# Changing a minibinder against a bacterial zinc ribbon domain-containing protein

The target is a bacterial zinc ribbon domain-containing protein.

Target sequence: MEKDVVYYFKCETCHSEIYWSDIRPSVERAARVFKWVRAGCPNEDCTSHITLSDPLRVCSREEALAEYNEKKGKGREDVYWV

Starting binder sequence: SSPRTMTFELNIDDEPIVVRLPREAVRKAFESDSDEFLILLLREAGRRIESVENLESIIELLRDIARETDNPDVRRLAREAIREVRRRIRRLQ

Predicted structure:
Amino acid sequence: MEKDVVYYFKCETCHSEIYWSDIRPSVERAARVFKWVRAGCPNEDCTSHITLSDPLRVCSREEALAEYNEKKGKGREDVYWV
Amino acid sequence: SSPRTMTFELNIDDEPIVVRLPREAVRKAFESDSDEFLILLLREAGRRIESVENLESIIELLRDIARETDNPDVRRLAREAIREVRRRIRRLQ
């Protein structure tokens, strides 16, 4: 099930952290037509892009939610869940 | 606070496209089905692509989604998107 896996990214420019539900099936389908697909960093002040096929980590949903909630609980504004 | 939209850069047969999607719509699609996200992306790309050949490729991908999915909501959404892209092709010809 795609919902059991979360991709983790970290923007190399602004250091924002991004948790993203498993996008592998979509990336594989998109590759049939697109040479590449990149997502803009969620930070509005950042112009960097994130390569969706290249996460730093692949996490369980439970691990990702625990990390995300802990960071948001500490007041982090540079952590995103997509 | 989170941005209202997310930007995506796409490249199809050397036609670069920039698409913006509402962040909440992206989040909701992934909470449901990742193919729903891809359909949202393809619909917006279809509104911006100017090459009829590339629009036909978008339709083929949407057909693949409709054929391969086991989710009736995704299948319905894919078929709706196909109709939208076909309408755009007709306007361009």

All structures and binding effects here are computed predictions, not experimental measurements.

## Round 1: leucine 10 to glutamate, leucine 42 to tyrosine

If these changes are made, predicted binding is likely to be far poorer than for the starting design, our initial reference. Both leucines originally touch target Phe34, and Leu10 also meets target Val37. The variant cannot be placed reliably on the target. A charge or a bulky polar ring plausibly disrupts this nonpolar patch.

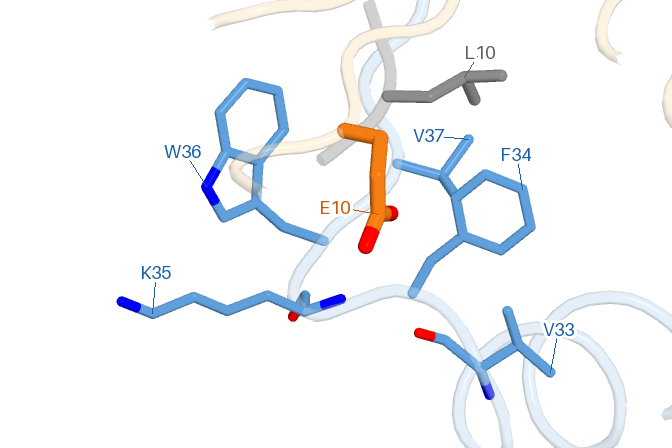
Leucine 10 to glutamate, overlaid on the earlier pose, with the old side chain gray, the new one orange and target residues Val33 to Val37 blue. In every panel, a dashed line is a polar contact in that particular model; the description keeps to bonds found in a majority of the models.

## Round 2: serine 32 to threonine, leucine 42 to tryptophan

This variant is predicted to bind less tightly than the reference. Binder position 32 makes no lasting contact either way. Trp42 keeps target Phe34 and reaches target Ala30, but contacts elsewhere disappear, including the salt bridge from binder Glu68 to target Arg32. The large ring may nudge the partners out of alignment.

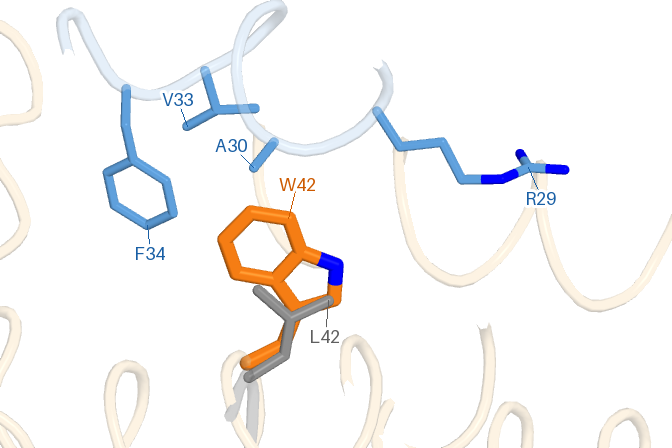
Leucine 42 to tryptophan beside target Arg29, Ala30, Val33 and Phe34.

## Round 3: glutamate 9 to methionine, leucine 10 to glutamate

With these changes, the binder is expected to bind far worse. In the reference, binder Glu9 lies against target Trp36 and His49 and forms a salt bridge with target Arg38. No dependable complex emerges for the variant. Glu10, shared with round 1, is the natural suspect, though neither change is tested alone.

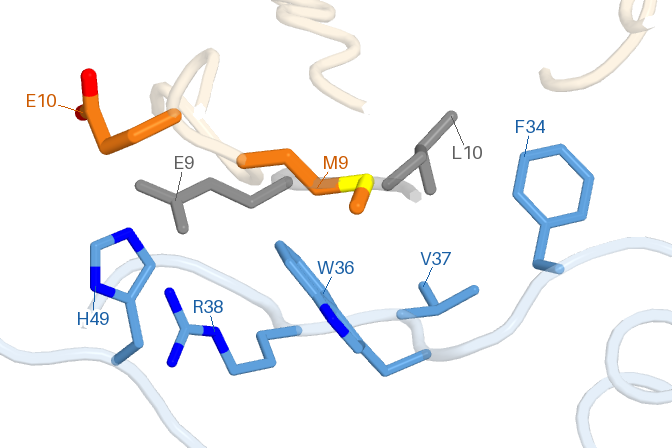
Glutamate 9 to methionine and leucine 10 to glutamate, overlaid on the earlier pose near target Phe34, Trp36, Val37, Arg38 and His49.

## Round 4: glutamate 9 to aspartate, leucine 61 to valine

For this variant, the computed strength of binding shrinks. Asp9 keeps the backbone hydrogen bond to target Arg38 but loses the salt bridge. Where Leu61 spans target Arg29, Arg32 and Val33, valine reaches only Val33, and binder Glu68 also loses its bridge to Arg32. Thinner coverage of this target helix may explain the decline.

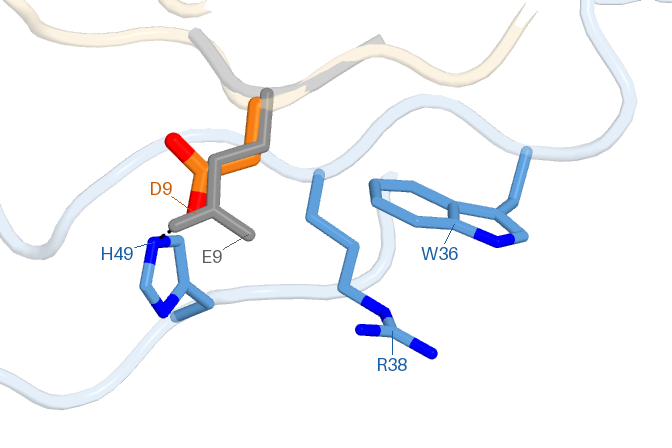
Glutamate 9 to aspartate beside target Trp36, Arg38 and His49.

## Round 5: leucine 10 to lysine, aspartate 33 to arginine

If both changes are made, modelled binding is likely to be far poorer. Binder Asp33 sits in a loop without steady target contact, and the variant's placement is uncertain. Together with the glutamate variants, this suggests that target Phe34 and Val37 accept neither charge at binder position 10.

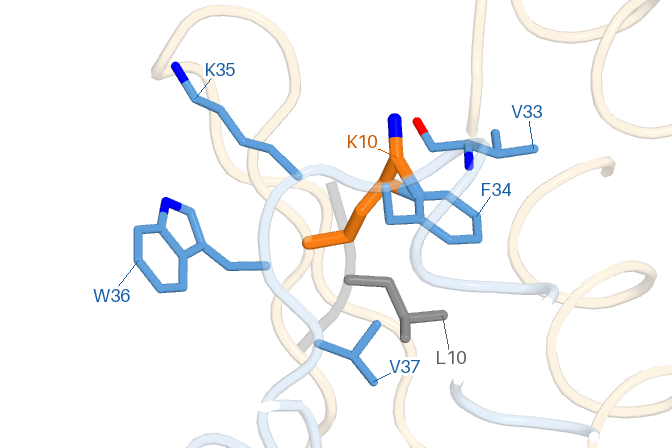
Leucine 10 to lysine beside target residues Val33 to Val37.

## Round 6: glutamate 9 to tryptophan, leucine 41 to lysine

The variant is predicted to bind far less tightly than the reference. It has no trustworthy bound arrangement, so contacts cannot identify the cause. Trp9 might crowd target Trp36 and His49. Leu41, in the binder's second helix, only grazes target Val37, but lysine there might disturb the binder's own packing.

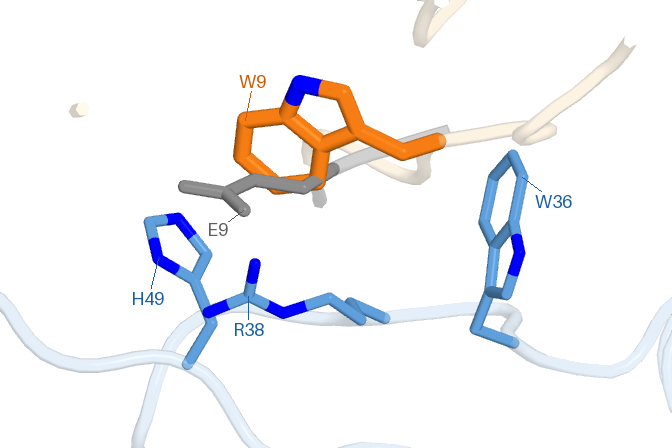
Glutamate 9 to tryptophan beside target Trp36, Arg38 and His49.

## Round 7: arginine 4 to lysine, serine 57 to alanine

With these changes, the binder is expected to bind better, and both enter the reference. Loop residue Arg4 only brushes target Glu44, whereas Lys4 rests against it and forms a salt bridge. Ala57 keeps serine's contact with target Val33, and alanine suits both a helix and a nonpolar neighbor. Either change could supply the gain. Elsewhere, binder Phe30 gains target Asp22, while binder Arg27 leaves target Val82.

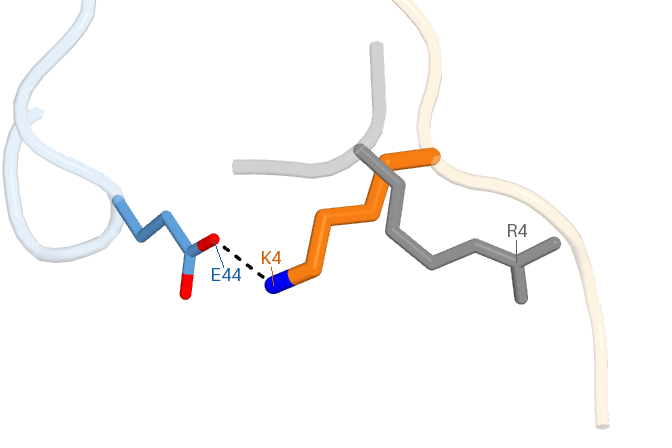
Arginine 4 to lysine beside target Glu44.

## Round 8: phenylalanine 30 to leucine, phenylalanine 37 to arginine

Predicted binding strength shrinks for this variant. Binder Phe30 covers target Trp20, Asp22 and Ile23, while Leu30 touches target Val82 instead. Binder position 37 trades packing against target Ser26 for hydrogen bonds to the target backbone at Ser21 and Asp22. These bonds apparently do not make up for removing both rings.

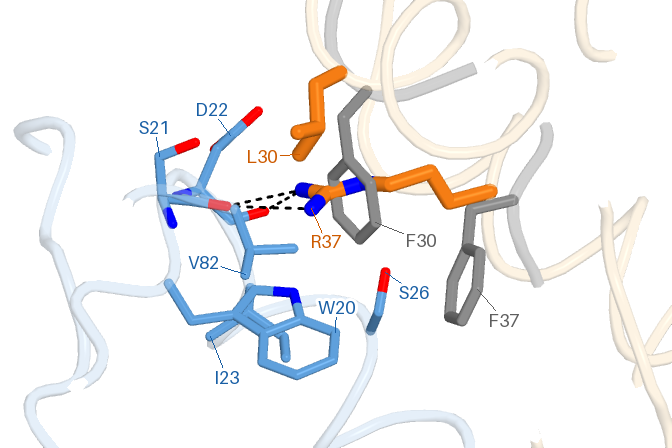
Phenylalanine 30 to leucine and phenylalanine 37 to arginine near target Trp20 to Ile23, Ser26 and Val82.

## Round 9: glutamate 9 to leucine, phenylalanine 30 to valine

If these changes are made, predicted binding is likely to be comparable, and the reference stands. Leu9 retains packing with target Trp36 and His49 and backbone pairing with target Arg38, but lacks glutamate's polar side-chain bonds. Val30 still meets target Trp20 and Ile23. New links from binder Glu31 to target Ser21 and Arg61 may offset the losses.

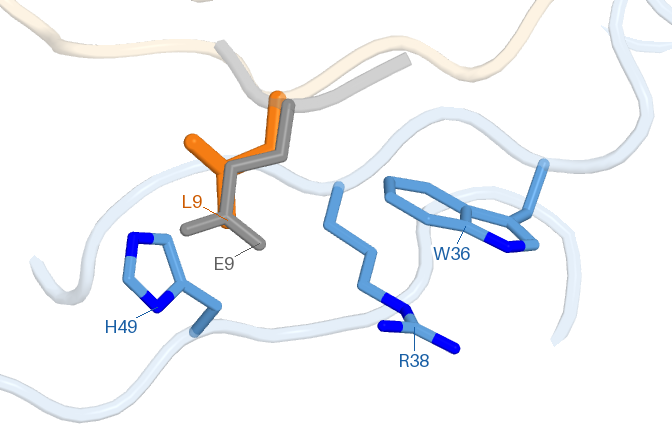
Glutamate 9 to leucine beside target Trp36, Arg38 and His49.

## Round 10: asparagine 11 to leucine, glutamate 84 to aspartate

This variant is computed to bind more tightly than the reference, and both changes carry forward. Like asparagine, Leu11 contacts target Lys35 and Trp36 through packing and backbone hydrogen bonds. Position 84, in the binder's fourth helix, has no stable target contact, and binder Glu9 loses its salt bridge to target Arg38. The contacts do not explain the gain, although leucine may better suit the strand and the nonpolar parts of its neighbors.

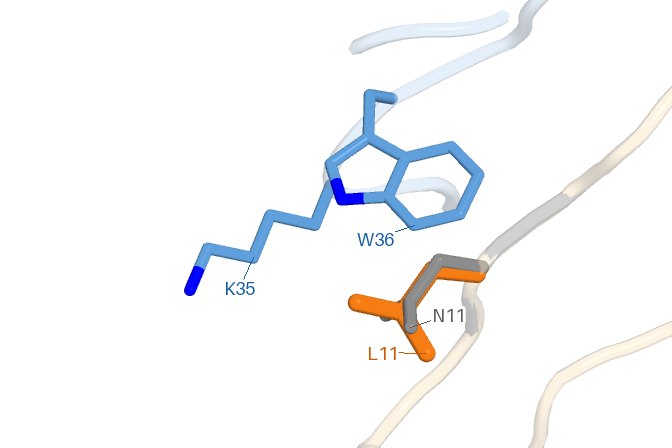
Asparagine 11 to leucine beside target Lys35 and Trp36.

## Round 11: proline 3 to alanine, isoleucine 65 to glutamate

With this pair, the binder is expected to bind far worse. Ala3 loses proline's faint contact with target Glu44. Glu65 still lies against target Arg29 and adds a salt bridge, but despite some gains elsewhere, binder Ile58 leaves target Phe34 and binder Glu68 loses target Arg32. Another acid beside binder Asp64 and Glu68 may unsettle the third helix.

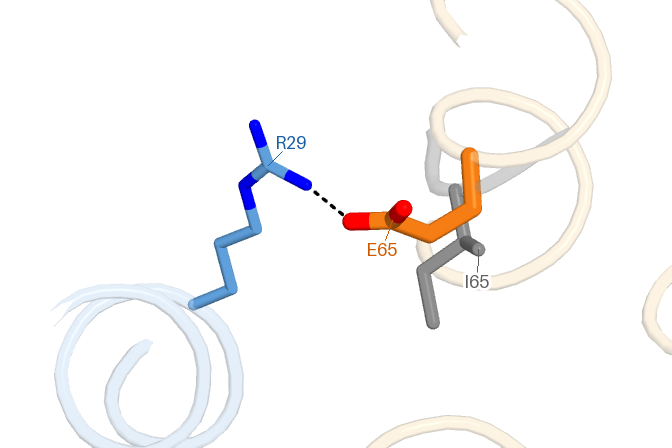
Isoleucine 65 to glutamate beside target Arg29.

## Round 12: phenylalanine 37 to methionine, leucine 42 to glutamine

For this variant, modelled binding strength shrinks sharply. Met37 gives up the ring's contact with target Ser26. Gln42 still touches target Phe34, but sets a polar amide against a nonpolar ring, probably at the cost of shedding water. Either change to the binder's second helix could contribute.

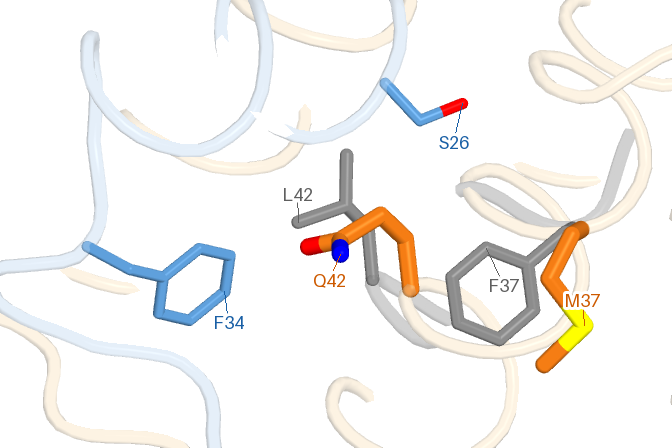
Leucine 42 to glutamine and phenylalanine 37 to methionine near target Phe34 and Ser26.

## Round 13: leucine 11 to asparagine, phenylalanine 30 to serine

If both changes are made, computed binding is likely to be comparable, so the reference keeps Leu11 and Phe30. Asn11 preserves the contacts with target Lys35 and Trp36. Ser30 replaces ring packing with a hydrogen bond to target Trp20 and a backbone hydrogen bond to target Lys3. Binder Val26 now meets Trp20, suggesting that this region can compensate by rearranging.

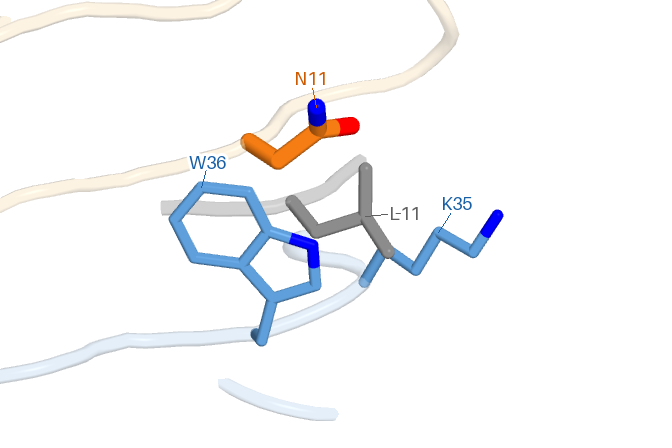
Leucine 11 to asparagine beside target Lys35 and Trp36.

## Round 14: leucine 42 to aspartate, glutamate 68 to proline

This variant is predicted to bind far less tightly than the reference. Asp42 scarcely reaches target Phe34, and Pro68 forfeits the salt bridges to target Arg29 and Arg32. Proline may also distort the binder's third helix. New bonds from binder Asp13 and Asp14 to target Lys35 appear insufficient to compensate.

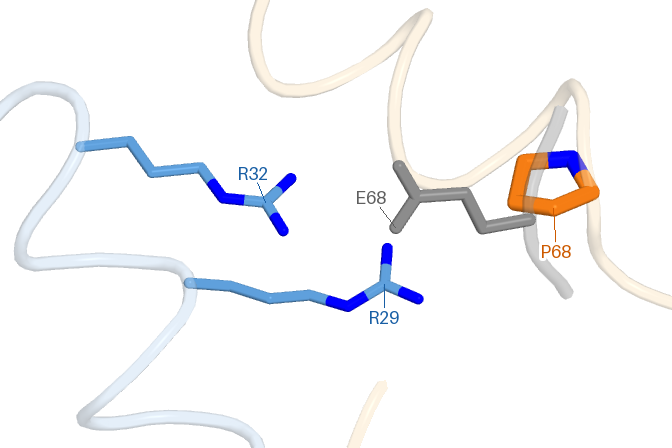
Glutamate 68 to proline beside target Arg29 and Arg32.

## Round 15: methionine 6 to serine, phenylalanine 30 to asparagine

With these changes, the binder is expected to bind worse. Ser6 loses methionine's contact with target Trp20, while Asn30 keeps Trp20 but loses target Asp22 and Ile23. Binder Leu61 and Glu68 also release target Arg32. Since small residues at binder position 30 can be tolerated, trimming both neighbors of Trp20 together may be the problem.

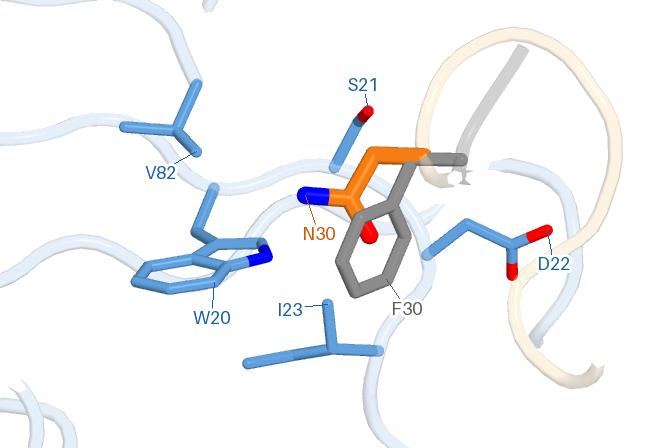
Phenylalanine 30 to asparagine near target Trp20 to Ile23 and Val82.

## Round 16: glutamate 9 to arginine, glutamate 68 to aspartate

The predicted strength of binding shrinks for this pair. Arg9 keeps glutamate's contacts, though it brings positive charge near target Arg38. The shorter Asp68 bridges only to target Arg29, where glutamate also reaches target Arg32. Repulsion, reduced reach or both may be responsible.

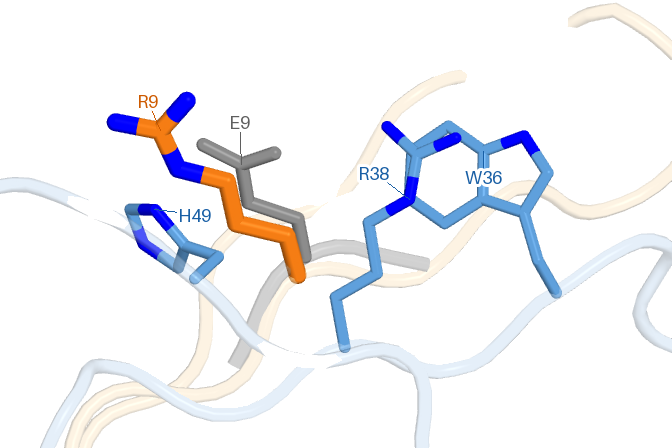
Glutamate 9 to arginine beside target Trp36, Arg38 and His49.

## Round 17: phenylalanine 30 to tyrosine, leucine 38 to glutamate

If these changes are made, modelled binding is likely to be far poorer. Tyr30 gains hydrogen bonds to the target backbone at Asp22 and Ile23 but leaves target Trp20. Glu38 keeps leucine's contacts with target Ser26 and Arg29 and adds a salt bridge to Arg29, while binder Glu68 loses target Arg32. As in round 11, partly burying an acid may cost more than its bridge returns.

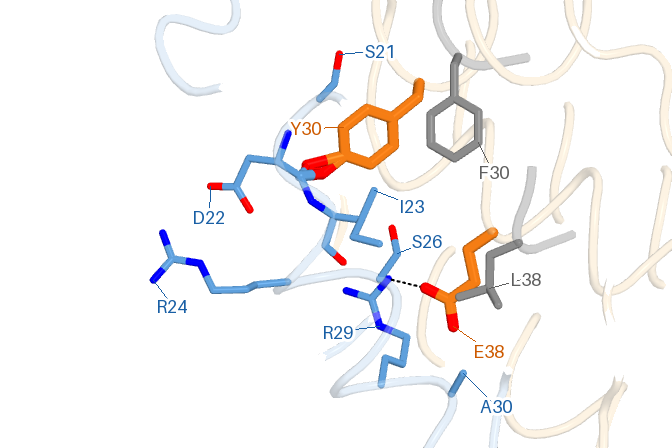
Phenylalanine 30 to tyrosine and leucine 38 to glutamate near target Asp22, Ile23, Ser26 and Arg29.

## Round 18: phenylalanine 8 to glutamate, serine 34 to leucine

This variant is computed to bind far less tightly than the reference. In the reference, binder Phe8 rests against target Trp20 and Ala39, and binder Ser34 makes a backbone hydrogen bond with target Ser26. The variant finds no convincing placement. Replacing the strand's aromatic ring with a charge is the likelier cause, though it is not isolated.

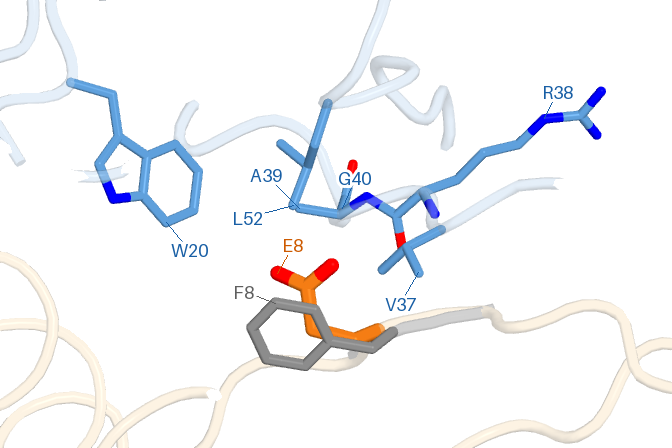
Phenylalanine 8 to glutamate, overlaid on the earlier pose near target Trp20, Val37 to Gly40 and Leu52.

## The final design and what the target wants

The best design is the reference from round 10, predicted to bind far better than the start. It carries arginine 4 to lysine, asparagine 11 to leucine, serine 57 to alanine and glutamate 84 to aspartate.

Final binder sequence: SSPKTMTFELLIDDEPIVVRLPREAVRKAFESDSDEFLILLLREAGRRIESVENLEAIIELLRDIARETDNPDVRRLAREAIRDVRRRIRRLQ

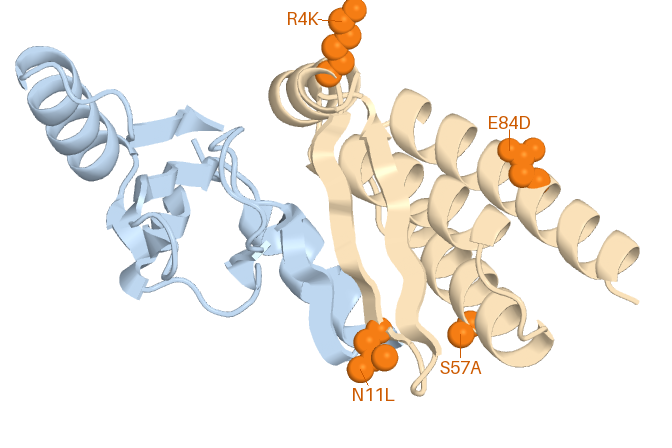
The final complex, with the target pale blue, the binder pale orange and side chains that differ from the start as orange spheres.

The predictions favor a binder strand whose positions 7, 9 and 11 pair with the target backbone between Lys35 and Gly40. Nonpolar side chains support it: binder Met6 and Phe8 against target Trp20, and binder Leu10, Ile12, Leu42 and Ile58 around target Phe34. Along the target helix bearing Arg29 and Arg32, they favor nonpolar packing from binder Phe37, Leu38, Leu61 and Ile65, with salt bridges supplied by binder Asp35, Asp64 and Glu68.

Binder Lys4, Leu11 and Ala57 accompany the predicted gains, while positions 9 and 30 accept some substitutions. Because every change comes paired, preferences at single positions remain inferences. The predictions argue against charge at binder positions 8 and 10, polar or oversized residues at 42, acids at 38 and 65, and shorter side chains at 61 and 68. Overall, they favor preserving nonpolar packing and keeping salt bridges around its edge.